# Shaping a minibinder against a DUF2262 domain protein

One aspartate stood out on this target. It lay in a β-strand where a helix and both strands of the binder converged, ringed by tyrosine, arginine and valine side chains. The target was a DUF2262 domain-containing protein from Gammaproteobacteria, possibly a single domain of it, and the binder was a 71-residue miniprotein.

Target sequence: MFPFLKKALSGRNKPSIEIVHDRLGPMTFLESEGYWEAASGEVFHSIPGDASGPYPQSVQFILSKLAELDHYFDKCSEYLVSIASGWDSIPKGMAASELFQVSAISVDTADNREWEICFETRPEFRWIHIGLQFENEEILSNDIST

Starting binder: DRLEFFRRYLRLRRRHRDLTPEEAARRRAARADDAADALDFLFGGDADALFSRGASPYAEDGFPVFRQFIP

This is the structural model for those sequences.
């Protein structure tokens, strides 16, 4: 990472480490980051691991969140509406499900304690990206980008 | 490109995972002028509204993100 720091090393290709997971599809190991990426579906994932694979407990954590996605969407919905209310170009009075769709669910720590659900506005609205950061079942913070 | 955004966002957010509420409040109070034009472009002139809502920028390389802590 550092000597590149730049540019000379950015032109060198390193073989990707890839697997195909039967539930999450193709995954790529981002070695410099220490995370496996699943990005073939509409909802993206980033999962901690090493060159041998994503950590199994974190894969299982992601799968369990996907199975309960409606529950977690509902849990996030008041925060999503509150954030959207700051933009005049976003209609007022709409439910979170009418404004946003889930774009990613990722795990940050190997013990699954820190994780994130990301949302994007639906295509007919101004694009806004919101990540809601969890510690276990508690929403601690959000990150907004456009 | 959704995937390029996803990768950049996660790398940036994870680098700033230790940003404390205290440090975020200092950045909010100081207003980060060096990112102001990029923020105005990206938010259509709404950057001041984000600051007034307590969001704090932690932009890197022209990729601005605003963080809010939930009480």
């Amino acid at each position: 990472m550092f000597p590149f720091l730049k540019k000379a090393l950015s032109g060198r290709n390193k073989p990707s480490i890839e697997i195909v997971h039967d539930r999450l599809g193709p995954m790529t190991f981002l070695e410099s980051e220490g995370y496996w990426e699943a990005a073939s579906g509409e909802v993206f994932h980033s999962i901690p691991g090493d060159a041998s694979g994503p950590y199994p407990q974190s894969v299982q954590f992601i799968l369990s969140k996907l199975a309960e996605l409606d529950h977690y969407f509902d849990k996030c919905s008041e925060y999503l509406v509150s954030i959207a209310s700051g933009w005049d170009s976003i209609p007022k009075g709409m439910a979170a499900s009418e404004l946003f769709q889930v774009s990613a669910i990722s795990v940050d720590t190997a013990d699954n304690r820190e994780w994130e659900i990301c949302f994007e506005t639906r295509p007919e609205f101004r694009w806004i990206h919101i990540g809601l950061q969890f510690e276990n079942e508690e929403i601690l913070s959000n990150d907004i980008s456009t | 490109d959704r995937l390029e955004f996803f990768r950049r966002y996660l790398r940036l957010r994870r680098r700033h995972r230790d940003l404390t509420p205290e440090e975020a409040a200092r950045r909010r109070a100081a207003r980060a002028d060096d990112a102001a034009d990029a923020l105005d472009f990206l938010f259509g002139g709404d950057a001041d509204a984000l600051f007034s809502r307590g969001a704090s920028p932690y932009a890197e390389d022209g990729f601005p993100v605003f963080r809010q802590f939930i009480p």

Every structure and every verdict on binding here came from computation, and nothing was measured.

That aspartate was the target's Asp143. At the start, the binder's first helix lay across the target's sheet, presenting Phe5, Phe6, Tyr9 and several arginines. Its third and fourth helices met the target's Trp87 and Arg126, while its second strand paired with the target's backbone and led into a loop bearing Ile70. At each step we compare a variant with the parent, meaning the best design up to that point. All substitutions were in the binder.

## 1. F63L

Under F63L, the predicted interaction with the target was essentially unaffected. Phe63, in the binder's second strand, only grazed the target's Ser145, and leucine did the same. The ring had little direct contact to lose, and the starting design remained the parent.

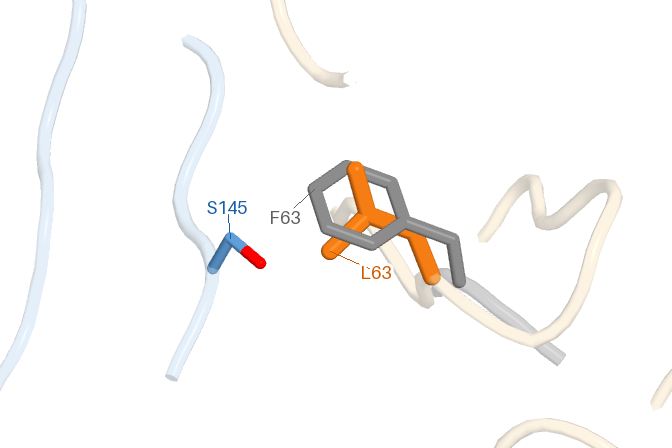
F63L beside the target's Ser145, with the old side chain in gray, the new one in orange and target residues in blue. Each close-up shows one of several predicted models, with close polar atoms joined by dashes; some don't hold up in repeat predictions, and the text doesn't count them.

## 2. R14Q

For R14Q, the model expected binding to hold, so the parent stayed. Arg14, in the first helix, had packed against the target's Tyr35, hydrogen-bonded to Ser46 and the Val107 backbone, and formed a salt bridge with Asp108. The shorter, neutral glutamine merely brushed Glu33 and Asp108. The binder's Leu10 picked up Tyr35, perhaps in partial compensation, but an impressive network had evidently been dispensable.

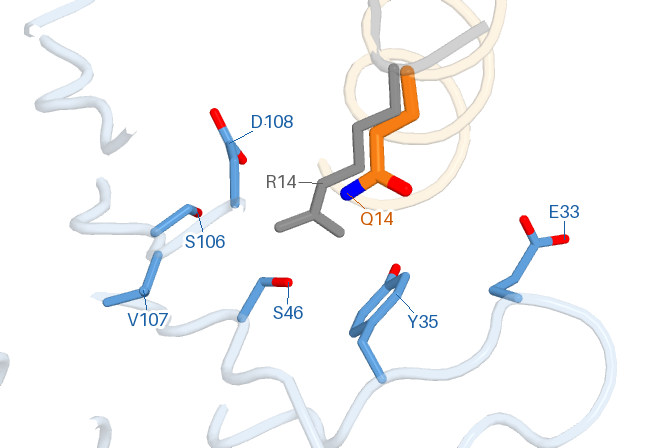
R14Q among the target's Glu33, Tyr35, Ser46, Val107 and Asp108.

## 3. V65K/I70Y

Next came V65K/I70Y, with little predicted change in affinity. The binder's Val65 had rested on the target's Asp143. Ile70 had nestled among the target's Tyr79, Ile139, Leu140 and Ser141, with a backbone hydrogen bond to Leu140. Neither replacement kept a steady contact, and the binder shifted its pose. The contacts did not explain why this cost so little, and the pair was not kept.

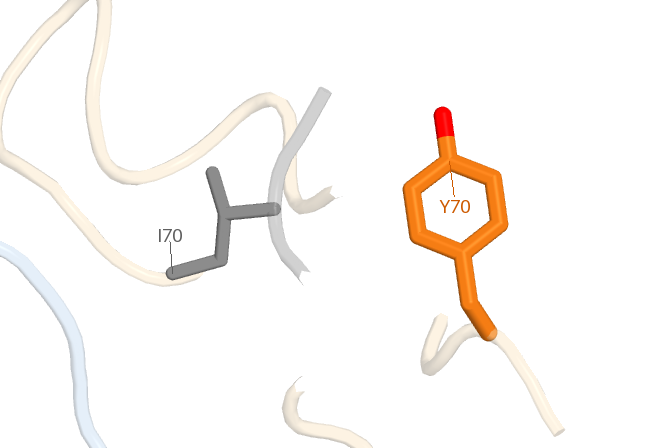
I70Y, with the old binder laid onto the new pose and no target residue near enough to draw.

## 4. D48E

With D48E, predicted affinity increased relative to the parent. Neither aspartate nor glutamate at this fourth-helix position touched the target steadily, but the neighbours gained: the binder's Asp46 packed on the target's Trp87, and Arg53 hydrogen-bonded to the backbone of the target's Ser82. Glutamate is more at home within a helix than aspartate, so it may have helped seat this one. D48E was carried forward.

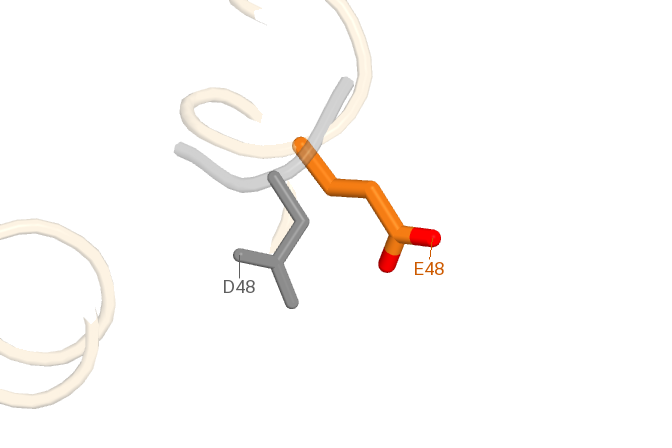
D48E, with no target residue near enough to draw.

## 5. F63L

In this new parent, F63L reduced predicted binding and was dropped. Phe63 had no steady target contact, and leucine just skimmed the target's Ser145. Farther away, the binder's Asp46 lost a hydrogen bond to the target's Trp87. The ring may have supported the binder's own packing, though the contacts did not show why it mattered now and not in step 1.

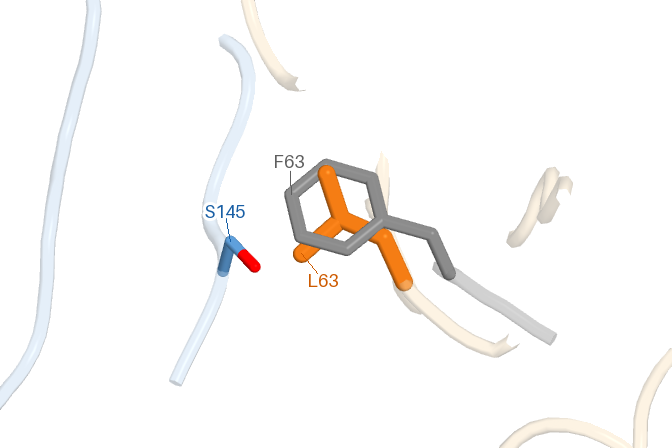
F63L next to the target's Ser145.

## 6. R7H/R53Y

Under R7H/R53Y, the modelled interaction was disfavoured, and the parent stood. In the first helix, histidine still packed on the target's Glu37 and found the backbone of its Ala38, but gave up Arg7's salt bridge to Glu37. In the fourth helix, tyrosine lost Arg53's hold on the target's Ser82 and Ile83. Arginine's long, hydrogen-bonding arm plausibly suited both places, but we could not divide the blame.

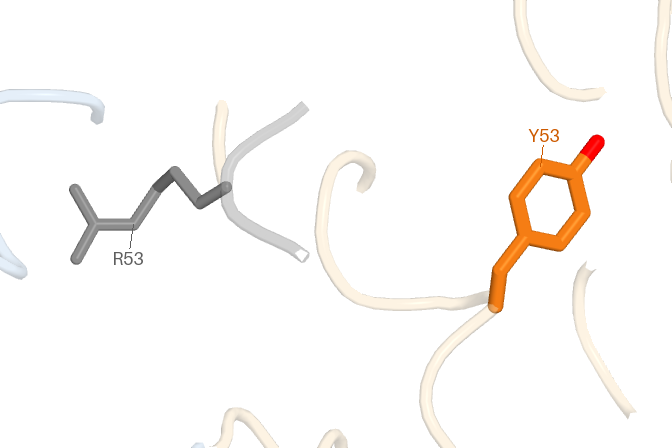
R53Y, with the old binder laid onto the new pose and no target residue within drawing range.

## 7. F5W/R14E/P64L

For F5W/R14E/P64L, the model expected binding to fall. Tryptophan kept Phe5's partners on the target, Trp127, His129 and Ser145, and Leu64 in the second strand made a backbone hydrogen bond to Ser145, which proline had hardly reached. Glu14 lost all of Arg14's contacts. Glutamine had been tolerated there, so if this position was responsible, a negative charge near the target's Asp108 was a likelier cause than the missing contacts. None of the three was isolated, and none was kept.

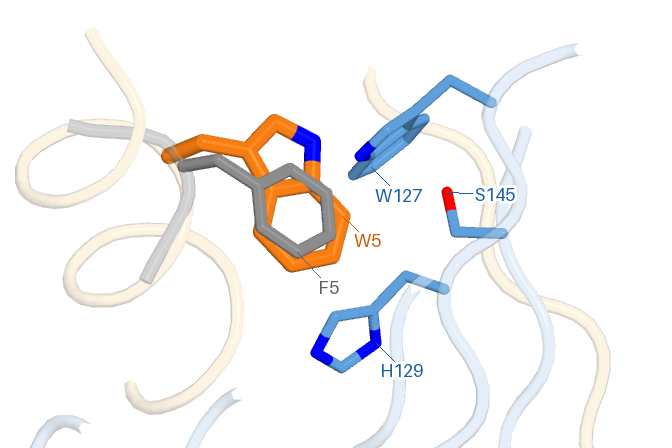
F5W against the target's Trp127, His129 and Ser145.

## 8. Y9R

For Y9R, the predicted outcome was a large loss of affinity. Tyr9, in the middle of the first helix, had hydrogen-bonded to the target's Glu116 and packed against Glu116, His129 and Asp143. Arginine formed salt bridges to both acids and still touched His129, which sounds like a fine trade. Yet nearby contacts rearranged, with the binder's Arg2 leaving the target's Phe44. I would infer that this spot needed a flat, rigid ring with a polar tip more than it needed another charge. Tyrosine stayed.

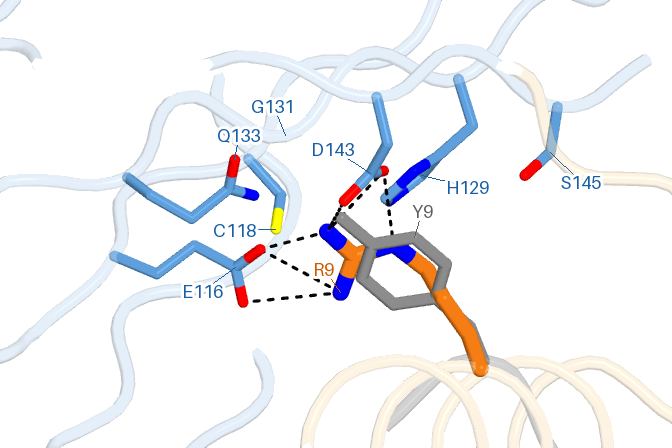
Y9R among the target's Glu116, His129, Gln133 and Asp143.

## 9. L50N

With L50N, predicted affinity decreased, and the parent was retained. Leu50, in the fourth helix, had packed on the target's Trp87 and Ile144, whereas asparagine made no steady contact. The binder's Asp46 also let go of the target's Trp87 and Arg126. A small polar side chain that forms helices poorly probably unsettled this hydrophobic corner.

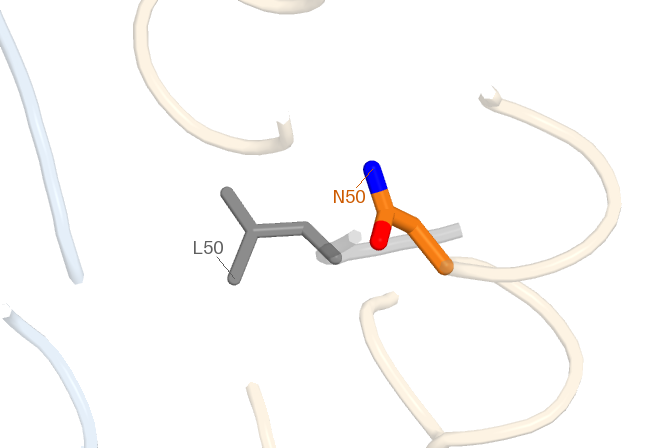
L50N, with the old binder laid onto the new pose and no target residue close enough to show.

## 10. F5H/D18G/L42V

Together, F5H/D18G/L42V boosted predicted binding and gave us a new parent. His5 preserved phenylalanine's packing on the target's Trp127, His129 and Ser145, reached Thr146, and added a hydrogen bond to Ser145. Val42, in the third helix, packed on the target's Thr146, where leucine had lacked steady contact in the parent. Loop position 18 stayed clear of the target before and after. The binder's Tyr9 also gained a hydrogen bond to the target's Gln133. A polar ring made chemical sense beside a serine, but the credit belonged to the trio.

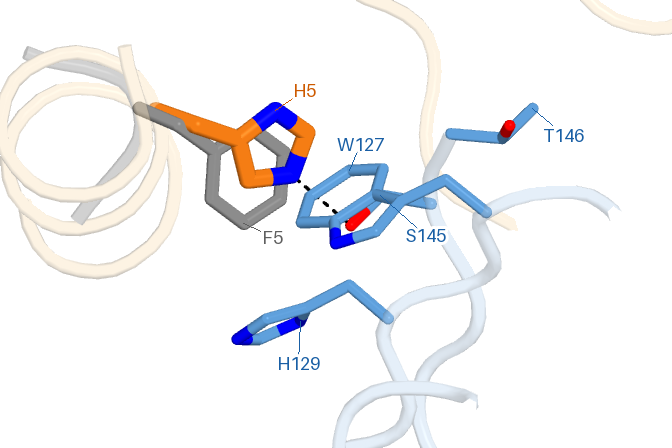
F5H with the target's Trp127, His129, Ser145 and Thr146.

## 11. P64F/F66V

Under P64F/F66V, the predicted interaction was strongly disfavoured, and the pair was discarded. Both lay in the second strand. Phe64 was as peripheral as proline had been, and Val66 kept the backbone hydrogen bond to the target's Ile144. The losses appeared elsewhere: the binder's Phe43 and Leu50 came off the target's Trp87, and Val42 came off Thr146. Altering the strand's side chains may have disturbed how it supported those helices.

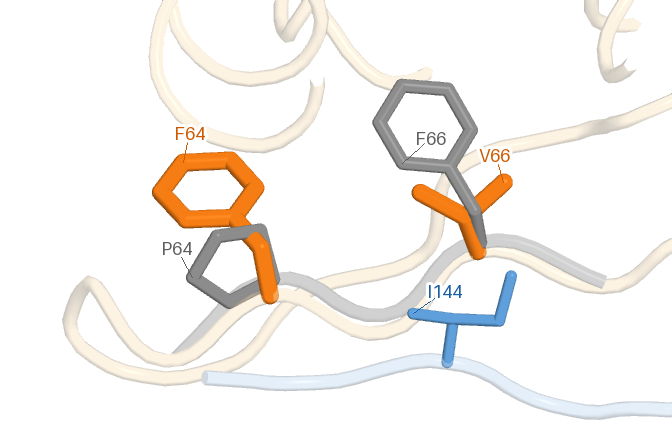
F66V and P64F near the target's Ile144.

## 12. R11A/F63L

For R11A/F63L, the model expected binding to fall sharply, leaving the parent in place. Alanine removed the first-helix salt bridge from Arg11 to the target's Glu33, and Leu63 lost phenylalanine's faint touch on the target's Ser145. The binder's His5 also stopped packing on Ser145 and Thr146. The broken salt bridge was the obvious suspect, but this pair alone could not establish that.

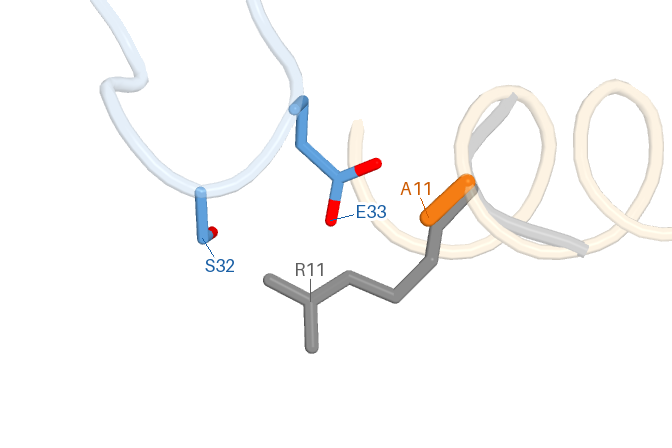
R11A facing the target's Ser32 and Glu33.

## 13. R11A/P64F

For R11A/P64F, the prediction was roughly unchanged affinity, and the parent stayed. The salt bridge to the target's Glu33 vanished again, while Phe64 only skimmed the target's Ile144 and Ser145. Now we can reread the previous two steps. Each of these substitutions was tolerable here, which pointed to F66V and F63L, alone or with their partners, as the sources of those large losses. The exposed salt bridge apparently mattered less than the two phenylalanines.

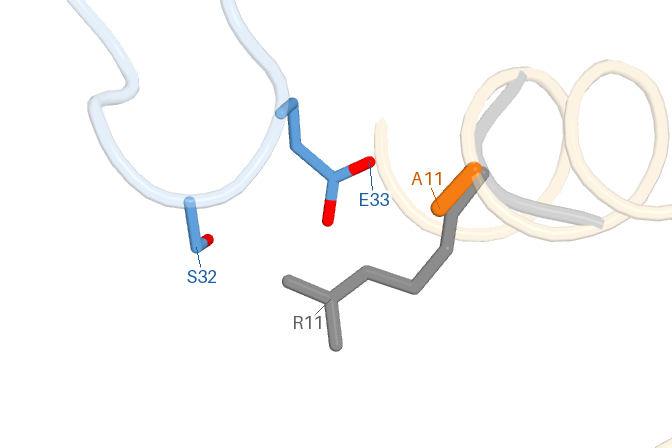
R11A alongside the target's Ser32 and Glu33.

## 14. L3P/V42L

With L3P/V42L, predicted affinity decreased, and neither was adopted. Leu3, at the start of the first helix, had covered the target's Ala39 and Phe44, but proline reached only Phe44. The binder's Arg2 lost its salt bridge to the target's Glu42. Restoring leucine at binder position 42 exchanged packing on the target's Thr146 for a backbone hydrogen bond to Arg126. Reduced packing at either position could have accounted for the decline.

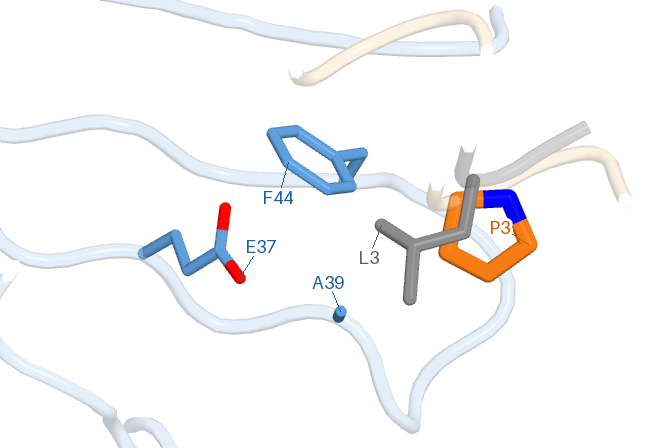
L3P near the target's Glu37, Ala39 and Phe44.

## 15. R53S/V65R/I70W

In this binder, R53S/V65R/I70W greatly reduced predicted binding and was set aside. Serine lost Arg53's hydrogen bonds to the target's Ser82 and Ser85, Arg65 left Asp143, and Trp70 left the niche by Tyr79 and Ile139. As in step 3, a long cation at 65 and a big aromatic at 70 came with a shifted pose. That earlier shift had been tolerated, so the extra cost might have reflected losing Arg53, the bulkier replacements or the different parent.

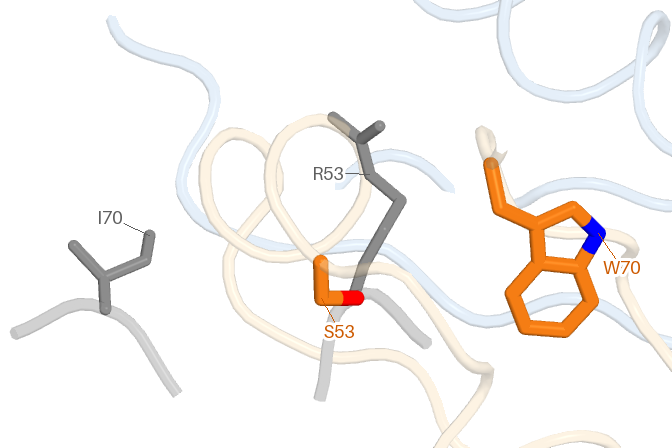
I70W and R53S, with the old binder laid onto the new pose and no target residue near enough to draw.

## 16. A38H/D46A

Under A38H/D46A, the predicted interaction was favoured, and both were carried forward. Position 38, in the third helix, had no steady target contact either way. Ala46 still packed on the target's Trp87 but surrendered aspartate's salt bridge to Arg126. The surroundings adjusted: the binder's Val42 and Phe43 made backbone hydrogen bonds to the target's Thr146 and Trp87, respectively, and Ala49 met the target's Gly86, although Leu50 eased off Trp87. A small, uncharged residue may have allowed a snugger fit, but its share could not be separated from that of His38.

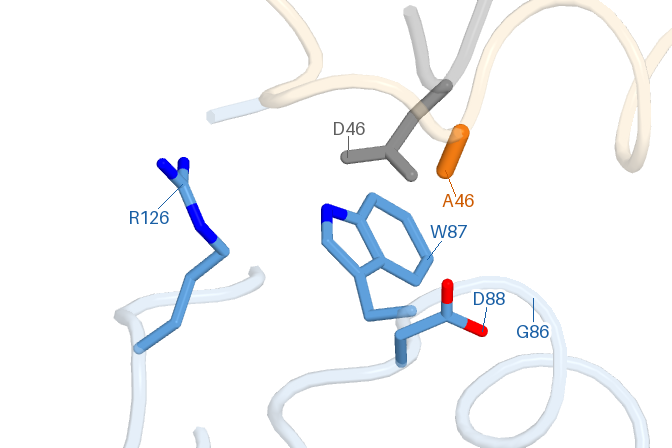
D46A among the target's Gly86, Trp87, Asp88 and Arg126.

## 17. L50I/F63L/I70V

For L50I/F63L/I70V, the model expected a steep fall in binding, so the parent stood. Ile50 packed on the target's Trp87 more steadily than leucine had. Val70 kept the backbone bond to the target's Leu140 and most of isoleucine's packing, missing only Ser141. Leu63 made no steady contact, and, as in step 12, the binder's His5 lost its packing on the target's Ser145 and Thr146. That repetition cast suspicion on F63L without clearing the other two.

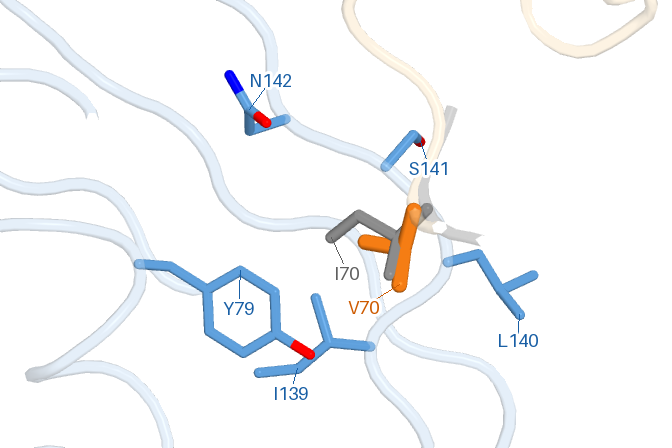
I70V against the target's Tyr79, Ile139, Leu140 and Ser141.

## 18. P64F

For P64F alone, the predicted outcome was about the same affinity, and it was not kept. Proline had grazed the target's Ser145, and phenylalanine grazed Ile144 and Ser145. The extra bulk found nothing substantial to pack against, which strengthened the case against F66V in step 11.

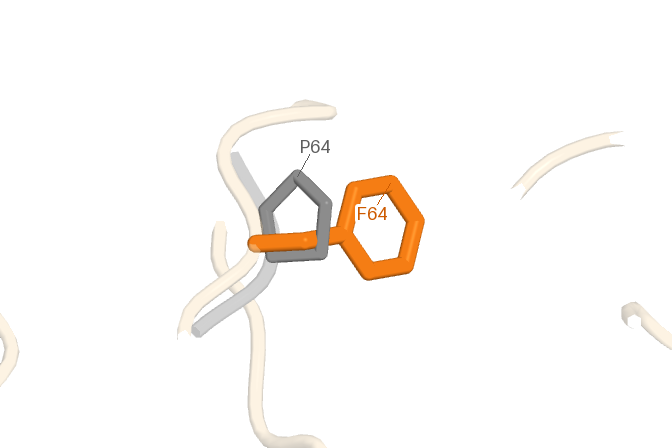
P64F, with no target residue close enough to show.

## The resulting binder

The best design was the one from step 16, carrying F5H/D18G/A38H/L42V/D46A/D48E. It was predicted to bind far better than the start, with a confidently modelled interface.

Final binder: DRLEHFRRYLRLRRRHRGLTPEEAARRRAARADDAADHLDFVFGGAAEALFSRGASPYAEDGFPVFRQFIP

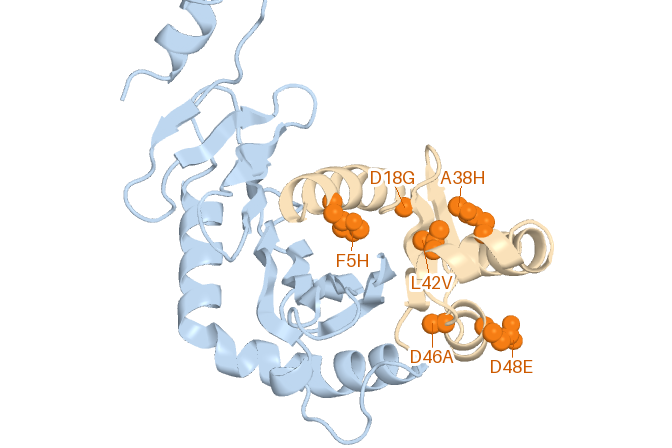
The final complex, with the target in pale blue, the binder in pale orange and side chains that differ from the start as orange spheres.

## What this target wants

Along the binder's first helix, the predictions favoured rings against the target's sheet. The clearest case was Tyr9, by the target's Glu116, His129 and Asp143, where arginine did badly despite new salt bridges. The best design also placed histidine at 5 beside the target's Ser145, and Leu3 and Phe6 over its Phe44. Arginines at 2, 7, 13 and 17 matched the surrounding acids. Those at 11 and 14 seemed negotiable, though an acid at 14 looked risky.

Around the target's Trp87 and Thr146, the predictions favoured uncharged, close-fitting side chains: Val42, Phe43, Ala46 and Leu50, several of them tested only in combination. Asparagine at 50 was one to avoid. Helix-friendly Glu48 helped without steady contact, and Arg53 reached the target's helix at Ser82.

Finally, the favoured pose paired the binder's second strand with the target's Asn142 and Ile144, set Tyr58, Val65 and Arg67 around Asp143, and tucked Ile70 beside Tyr79. Variants with a long cation at 65 and a large aromatic at 70 displaced it. Position 64 tolerated a big ring, but the predictions argued against shrinking Phe63 or Phe66, whose side chains may have done much of their work inside the binder itself.